User: This target site poses a mixed chemical problem. Greasy side chains sit beside charged ones of both signs, and a proline-rich loop runs along one edge. A binder has to cover the oily parts without leaving charges unpaired. The target is a NUDIX hydrolase from a Gemmatimonadota bacterium, and the sequence may be one domain of it.
Target sequence: MSRRRNLSGTADARDGRNPRPSPRVERSAGGVVVRPLGGSWHALLIRDPYGKWSLPKGHIEGGESLREAALREVEEETGIRPEVVGPKIDTVDWTFRKDDETVHKFCTFFLMRSRNGEPVPQTEEGITACTWLPMPDAASRVAYADTRNVVLRAGDKIAEAGW
Starting minibinder, 73 residues: MPELPPLTPEQREAAIESAEAHLRQLRREGLLTPDEERRILAFIAALKAGDESVRRPSPGETLQRYMSGQYDR

The two are predicted to dock like this:
């Protein structure tokens, strides 16, 4: 760590200027947090400030690994402190509009396990509800197809691992 | 409403740089699979060639996400 290379990208072109209101490209991490309930695995969903059910996730902060960011974001949004126990599920990406600009986002999801603790929606983070649902029901409840695919792949990885 | 507008040259270069940075982070952390590498490199190549079709979700899904702000978390 004594030598640092500045090969990460265009952020250096902005040294000495006011921060941009939002990045044109974003990197996030999150998790499918699962818990064994009533004889089956349940996934933790959050309800975002727009009323949509999804997975806990958020932006990577400087110096974090993807795993560290995912764990931090789960705790920040739900109060749950899980462990990463499975392989990385997937990195998904998509493009969207934010204020008159196009943004591309990459988001990496990890499989995580929680055995105790009540999730509390962290309203300061914009989370309005948390719920546990059996894996198939969680996949059906999430609002977006790419999030649904992540939940389905988490279920496949659980079955593959013999849980 | 119409499809997302084409990226400006500056937006396209920023998207390429972000995808390359993400590829490097996945590799550095030992998380990069051959399939993910192929996908991300193909996305980068398509952006360099001016083909943005590989990044568009369905129009209905894009509008819903823009209105919901899910991408901002």
């Amino acid at each position: 760590m004594s030598r640092r290379r500045n090969l990460s990208g265009t952020a250096d072109a902005r040294d000495g200027r006011n921060p941009r209101p939002s990045p044109r490209v974003e990197r996030s991490a999150g998790g499918v947090v699962v818990r064994p309930l009533g004889g089956s695995w349940h996934a933790l969903l959050i309800r975002d400030p727009y009323g949509k059910w999804s997975l806990p996730k958020g932006h990577i902060e400087g110096g974090e690994s993807l795993r560290e960011a995912a764990l931090r974001e789960v705790e920040e949004e739900t109060g749950i402190r899980p462990e990463v126990v499975g392989p990385k599920i997937d990195t998904v990406d998509w493009t969207f509009r934010k204020d008159d600009e196009t943004v591309h986002k990459f988001c990496t999801f990890f499989l995580m396990r929680s055995r105790n603790g009540e999730p509390v929606p962290q309203t300061e983070e914009g989370i309005t509800a948390c719920t546990w649902l059996p894996m198939p029901d969680a996949a059906s409840r999430v609002a977006y197809a790419d999030t649904r695919n992540v939940v389905l792949r988490a279920g496949d990885k659980i079955a593959e691992a013999g849980w | 409403m119409p499809e997302l507008p084409p990226l400006t040259p500056e937006q396209r270069e920023a998207a390429i740089e972000s995808a390359e940075a993400h590829l490097r982070q996945l590799r550095r952390e030992g998380l990069l699979t051959p399939d993910e590498e192929r996908r991300i490199l193909a996305f980068i190549a398509a952006l360099k060639a001016g083909d943005e079709s590989v990044r568009r979700p369905s129009p209905g899904e894009t509008l819903q996400r823009y209105m919901s702000g899910q991408y901002d978390r």
What should a reader keep in mind before weighing any swaps?

Expert: That the structures and the binding changes alike are computer predictions, and no measurement has confirmed them. Each candidate is compared with the parent, the best design so far.

User: The first candidate pairs L7E with Y66A. Binder L7, in a loop, has no steady contact with the target, while Y66, in helix 3, packs against the target's R97. What happens?

Expert: The pair is predicted to be strongly beneficial, so E7 and A66 enter the parent. E7 now rests on the target's P21, and its side chain hydrogen-bonds to S22, at both the backbone and the side chain of that serine. A66 only grazes Y50. The whole pose shifts too, bringing binder L4 onto P21, F43 onto F106 and L47 onto P23. A likely reason is that glutamate can hydrogen-bond to a serine where leucine cannot, but the two swaps are not separated here.

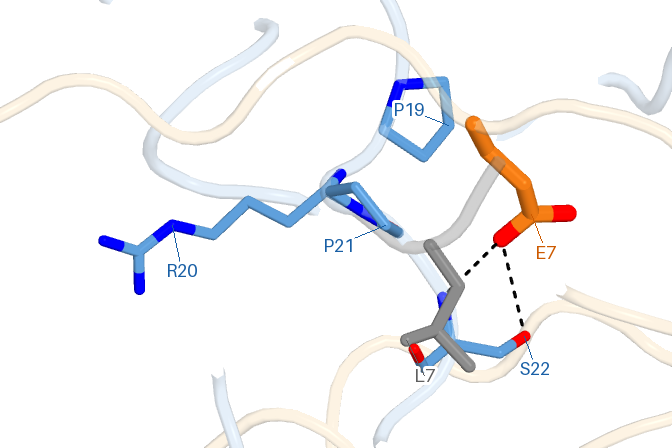
Close-up of L7E, with the old side chain in gray, the new one in orange and the target's P19, R20, P21 and S22 in blue. The close-ups each come from a single predicted structure, whose polar contacts are dashed; the text follows the consensus of the predictions, so the two can differ.

User: Next is R73G, at the binder's last residue, in a loop. R73 forms a salt bridge with the target's E77, hydrogen-bonds to the backbone of L55 and packs on I127, though it also lies near the like-charged K57. Does glycine serve there?

Expert: Predicted binding is far weaker, and the parent keeps R73. The model finds no placement of this candidate that it trusts, so there are no new contacts to read. Glycine has no side chain with which to pair with E77, which probably contributes.

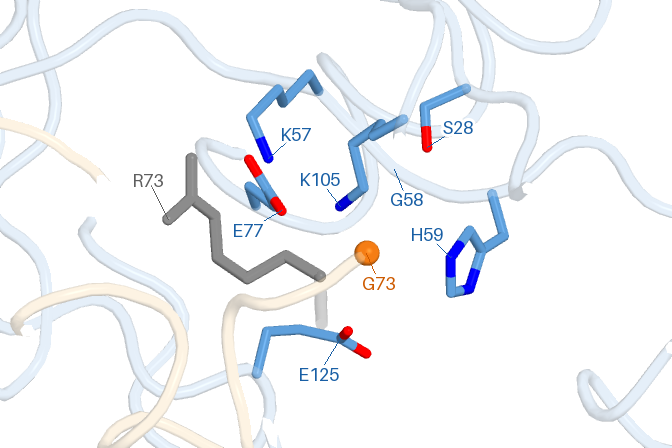
Close-up of R73G near the target's K57, E77, K105 and E125.

User: Then E29V, in helix 1. E29 packs on the target's S65 and L66, and its side chain hydrogen-bonds to the backbone of L66. Valine is oilier but cannot make that bond. Which matters more?

Expert: By the model, this candidate is much less likely to bind, and E29 stays. No reliable docked arrangement emerges for V29. The inference is that the lost hydrogen bond costs more than the added greasiness returns, even beside a leucine.

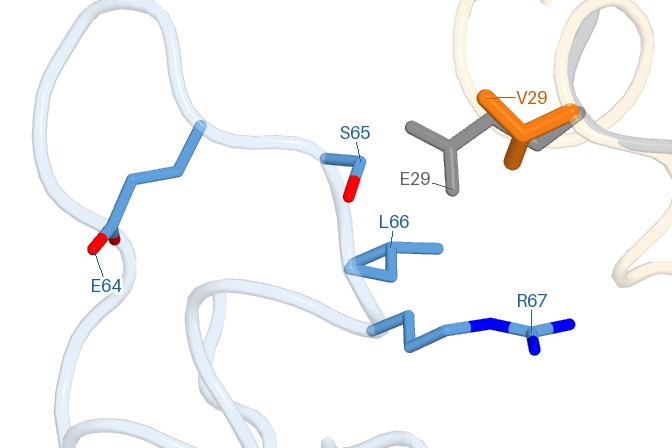
Close-up of E29V, the variant laid onto the earlier design's pose, with the target's E64, S65, L66 and R67.

User: The next candidate joins two loop swaps, R55I and P57E. R55 packs on the target's R20 and P21 and hydrogen-bonds to the backbone of both. P57 just brushes T95, F96 and R97.

Expert: Together they are predicted to be severely harmful, and neither is kept. The model cannot place the altered binder with confidence. Isoleucine's side chain cannot replace arginine's hydrogen bonds, which may be part of the cause, but the share owed to P57E is unknown.

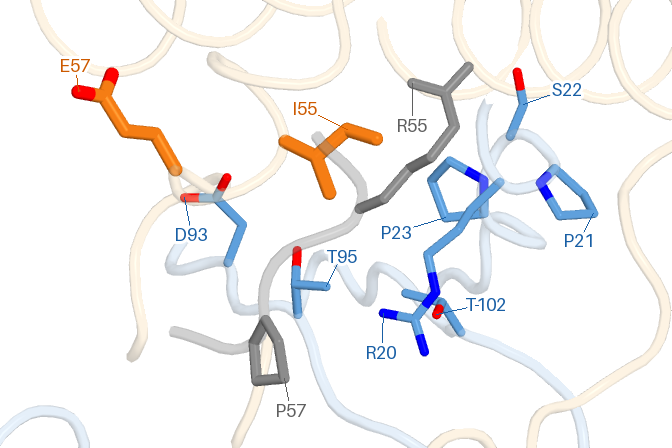
Close-up of R55I and P57E, the variant laid onto the earlier design's pose, near the target's R20, P21, S22 and T95.

User: Now D35A with A66Y, which puts the starting tyrosine back at position 66. D35, in helix 2, has no steady contact with the target, and A66, in helix 3, only skims Y50. Where does that land?

Expert: This candidate is predicted to strengthen binding, and A35 and Y66 join E7 in the parent. Y66 packs on the target's R97 and K98, and its side chain hydrogen-bonds to the backbone of D99. A35 still touches nothing steadily. Elsewhere, the backbone of binder P2 gains a hydrogen bond to R97, while R55 gives up its bond to the backbone of P21 and packs on S22. Tyrosine offers both a ring and a polar hydroxyl, a plausible source of the gain, though D35A could also contribute.

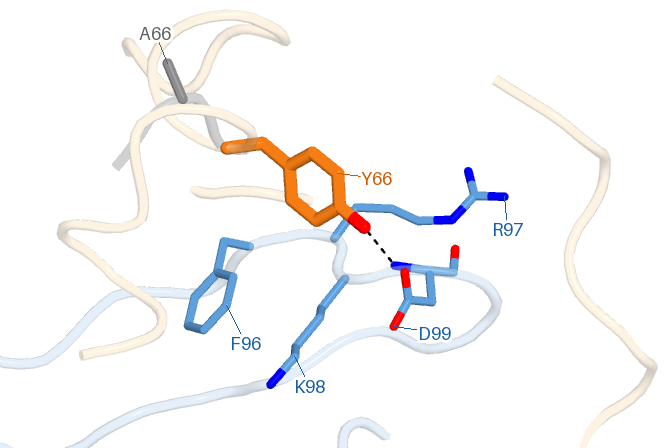
Close-up of A66Y with the target's F96, R97, K98 and D99.

User: P2I and F43Y come next. P2, in a loop, uses its backbone to hydrogen-bond to the target's R97. F43, in helix 2, packs on V25, H104 and F106. Is tyrosine close enough to phenylalanine?

Expert: The pair is predicted to weaken binding greatly, and the parent is unchanged. The predicted complex is too uncertain to show what I2 or Y43 would touch. Tyrosine's hydroxyl may sit poorly against V25 and F106, but P2I could equally be responsible.

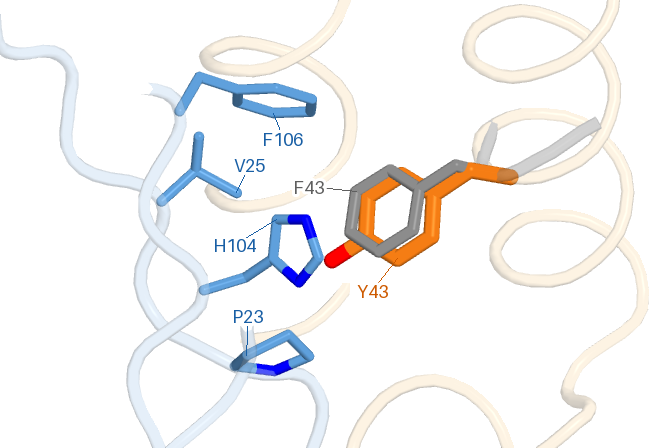
Close-up of F43Y, the variant laid onto the earlier design's pose, with the target's P23, V25, H104 and F106.

User: What about Q11T alone? Q11 is in helix 1 and makes only slight contact with the target's P21 and S22.

Expert: Predicted binding is much weaker, so Q11 remains. The model loses its confident fit for the complex. Such thin contacts don't explain so large a drop, so this position carries a warning without a clear cause.

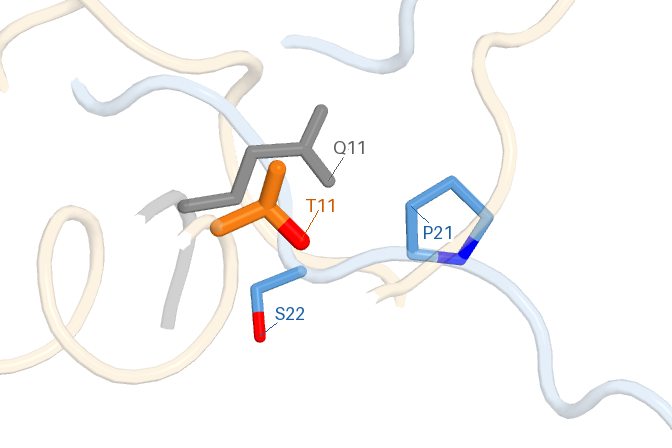
Close-up of Q11T, the variant laid onto the earlier design's pose, near the target's P21 and S22.

User: The next candidate combines H22F, in helix 1, with E36Q, in helix 2. H22 packs on the target's R27 and F106. E36 forms a salt bridge with K88 and hydrogen-bonds to the backbone of T91, despite lying near the like-charged D90.

Expert: As a pair, they are predicted to be highly deleterious, and neither enters the parent. No dependable pose is left to inspect. Glutamine is neutral, so it cannot keep the salt bridge with K88, a reasonable suspect while the two swaps remain untested apart.

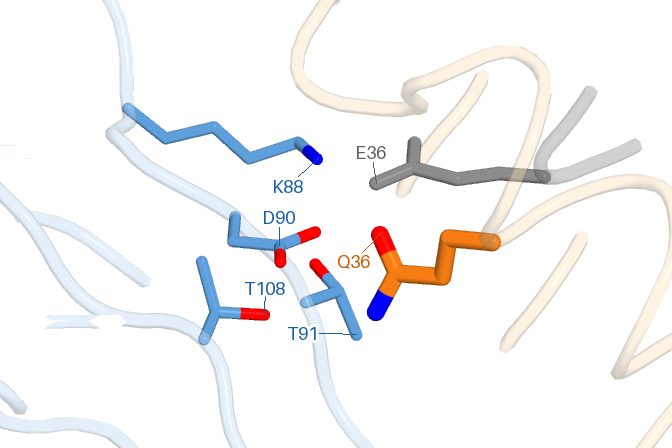
Close-up of E36Q, the variant laid onto the earlier design's pose, with the target's K88, D90, T91 and T108.

User: S58M is a single loop swap. S58 hydrogen-bonds to the target's T95 twice over, backbone to backbone and from its side chain to the T95 backbone. Can a longer, oilier residue work there?

Expert: It is predicted to be harmful, though less drastically than the other losses so far, and S58 stays. M58 merely grazes T95, with both hydrogen bonds gone. Methionine's side chain is a poor hydrogen-bonding partner, which fits the decline.

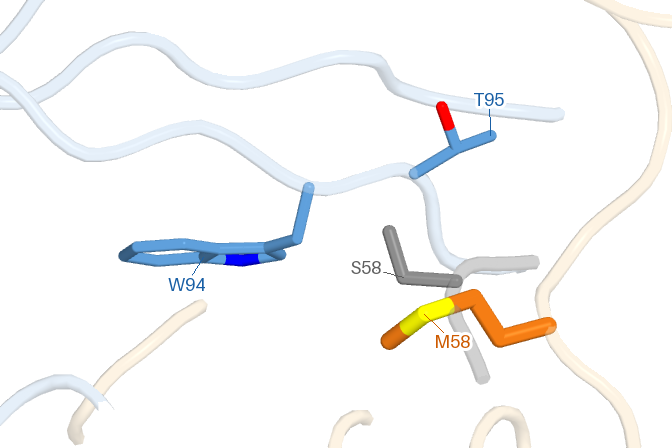
Close-up of S58M with the target's W94 and T95.

User: Positions 22 and 36 return as H22S with E36A. The parent still has H22 on the target's R27 and F106, and E36 paired with K88 and bonded to the T91 backbone.

Expert: The model again rates the candidate far less likely to bind, and the parent holds. It gives no settled view of S22 or A36 at the interface. Alanine removes the charge that pairs with K88, while serine offers F106 less surface. Either loss could matter, and this pair cannot divide the blame.

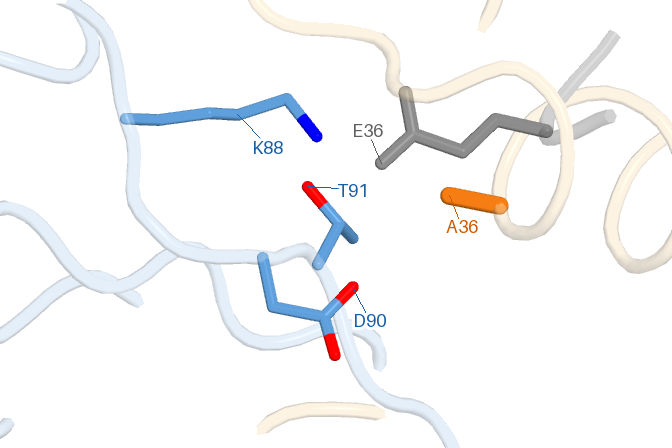
Close-up of E36A, the variant laid onto the earlier design's pose, with the target's K88, D90 and T91.

User: Now Q25S in helix 1 and Y66F in helix 3. Q25 hydrogen-bonds to the target's R27 and to the backbone of E64, and packs on L66. Y66 packs on R97 and K98 and bonds to the backbone of D99.

Expert: Predicted binding drops sharply, and both swaps are left out. S25 keeps its bond to R27 and its packing on L66 but loses the one to E64. F66 has no steady target contact at all. Binder L31 also comes off L66, and S68 loses a hydrogen bond to Y144. Phenylalanine lacks the hydroxyl that tyrosine uses for hydrogen bonding, a likely factor, but Q25S may share the cost.

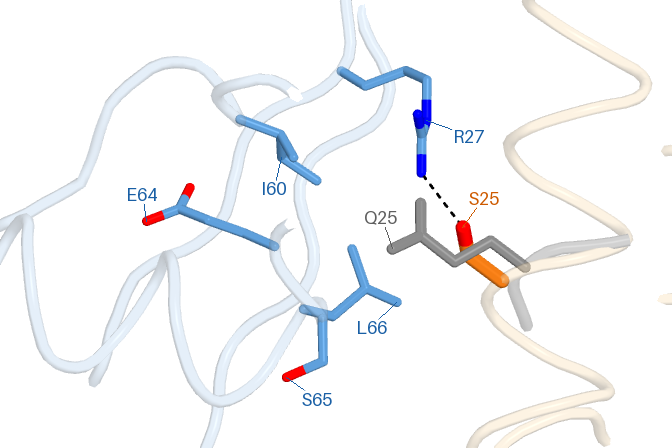
Close-up of Q25S with the target's R27, I60, E64, S65 and L66.

User: A15I and A49S are next. A15, in helix 1, lightly touches the target's S22, P23 and V25. A49, in helix 2, has no steady contact.

Expert: The combination is predicted to be strongly harmful, and both alanines stay. The model offers no credible docking to examine. Isoleucine is much bulkier than alanine and may crowd the spot near P23, but A49S has not been ruled out.

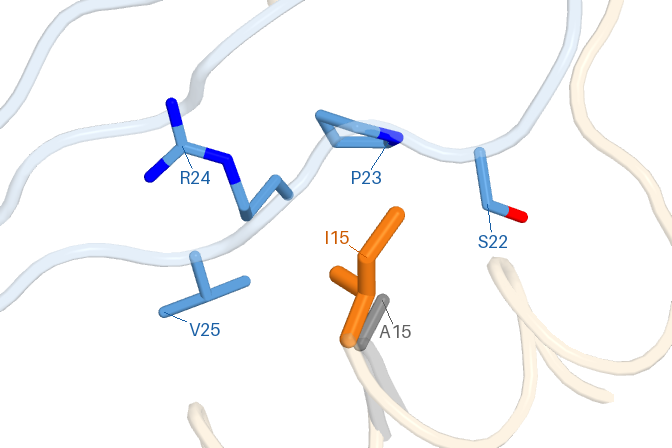
Close-up of A15I, the variant laid onto the earlier design's pose, with the target's S22, P23, R24 and V25.

User: R39N, in helix 2, comes with R73K at the chain's end. R39 has a salt bridge with the target's D93. R73 pairs with E77 and hydrogen-bonds to the backbones of L55 and K57. How does lysine at 73 compare with glycine?

Expert: This candidate is predicted to be neutral, about level with the parent, which keeps both arginines. N39 holds D93 by a hydrogen bond, and K73 forms salt bridges with the target's E73 and E125 while packing on E77. Binder Q70 loses its contacts with K57, Y144 and T147, as I40 reaches F106 and Q64 reaches Y144. Lysine retains the positive charge that glycine lacks, which probably helps explain the difference.

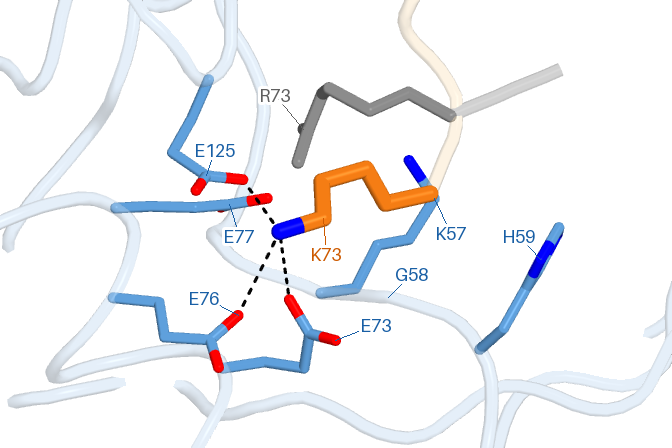
Close-up of R73K with the target's K57, E73, E77 and E125.

User: P2L and R55W return to two loop positions. P2 bonds through its backbone to the target's R97. R55 packs on R20, P21 and S22, with hydrogen bonds to S22 and the R20 backbone.

Expert: Predicted binding is far weaker, and the parent is unaltered. The binder takes up a different pose in which neither L2 nor W55 has a steady target contact. Tryptophan is bulky and uncharged, a doubtful stand-in for arginine, but the swaps cannot be judged separately.

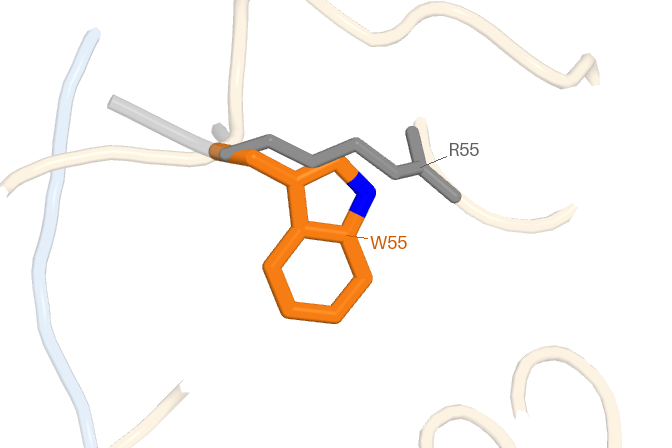
Close-up of R55W, with the old binder laid onto the new pose and no target residue close enough to be drawn.

User: Now H22F by itself, with E36 left in place. H22 packs on the target's R27 and F106.

Expert: Alone, it is predicted to be beneficial, and F22 joins the parent. The ring packs on R27, I60, L66, T91 and F106, and binder I40 gains contact with F106, although Q25 loses its bond to R27. Phenylalanine's nonpolar ring likely suits these greasy neighbors better than histidine. The result also shifts suspicion for the earlier H22F pair toward E36Q, alone or in combination.

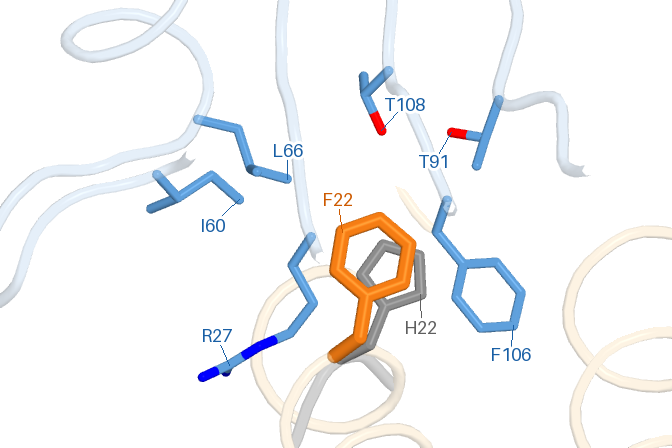
Close-up of H22F with the target's R27, I60, L66, T91 and F106.

User: The next candidate is D72L, in the loop near the chain's end. D72 makes only faint contact with the target's K98 and K105.

Expert: The model sees essentially no change, so D72 stays. L72 packs on P49, but F22 loses contact with L66, and E52 loses its packing on P19 and its bond to the R20 backbone. The new greasy contact may simply offset those losses.

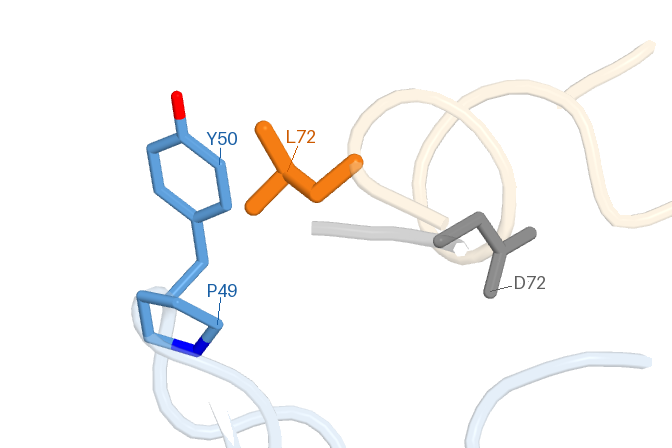
Close-up of D72L, the old binder laid onto the new pose, with the target's P49 and Y50.

User: Which design stands at the end?

Expert: The parent with L7E, H22F and D35A, and with its original Y66. It is predicted to bind far more strongly than the start, with a confidently modelled interface.
Final sequence: MPELPPETPEQREAAIESAEAFLRQLRREGLLTPAEERRILAFIAALKAGDESVRRPSPGETLQRYMSGQYDR

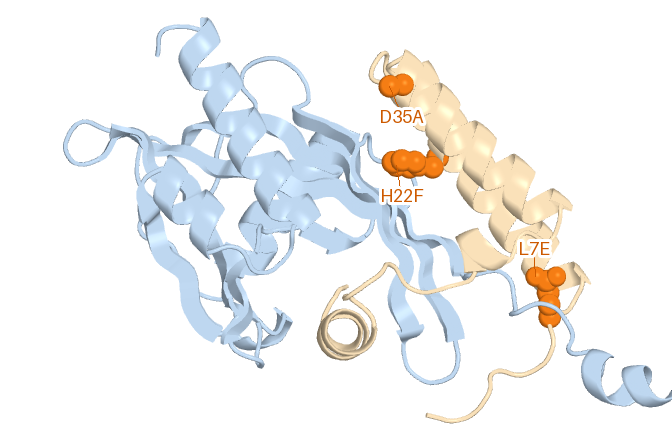
The whole final complex, target in pale blue and binder in pale orange, with the side chains that differ from the start as orange spheres.

User: So what does this target want from a binder?

Expert: The predictions favor a nonpolar aromatic at 22, facing I60, L66 and F106. F43 covers V25 and F106 nearby, and keeping it looks prudent, though tyrosine was tried there only alongside P2I. Around that greasy center, they favor acids that also hydrogen-bond: E29 at the L66 backbone, where valine alone is predicted to be harmful, and E36 at K88, where neither neutral replacement does well in its pair. E7 suits S22, with the caveat that it arrived alongside another swap.

At the edges, a positive charge at 73 looks valuable, since glycine scores poorly in the predictions and lysine holds level in a pair. R55 fits the R20 to S22 loop, and both of its uncharged replacements fare badly, each with a partner swap. A small polar S58 suits the T95 backbone. Y66 is less certain: it leaves in one predicted gain and returns in another, each time with company.

What to avoid, then, is trading a side chain that already holds a hydrogen bond or salt bridge for an oily one just because the surface nearby is greasy. Bulk at 15 is a risk, though unproven on its own, and Q11 is best left alone even without a clear reason. Position 72 appears tolerant.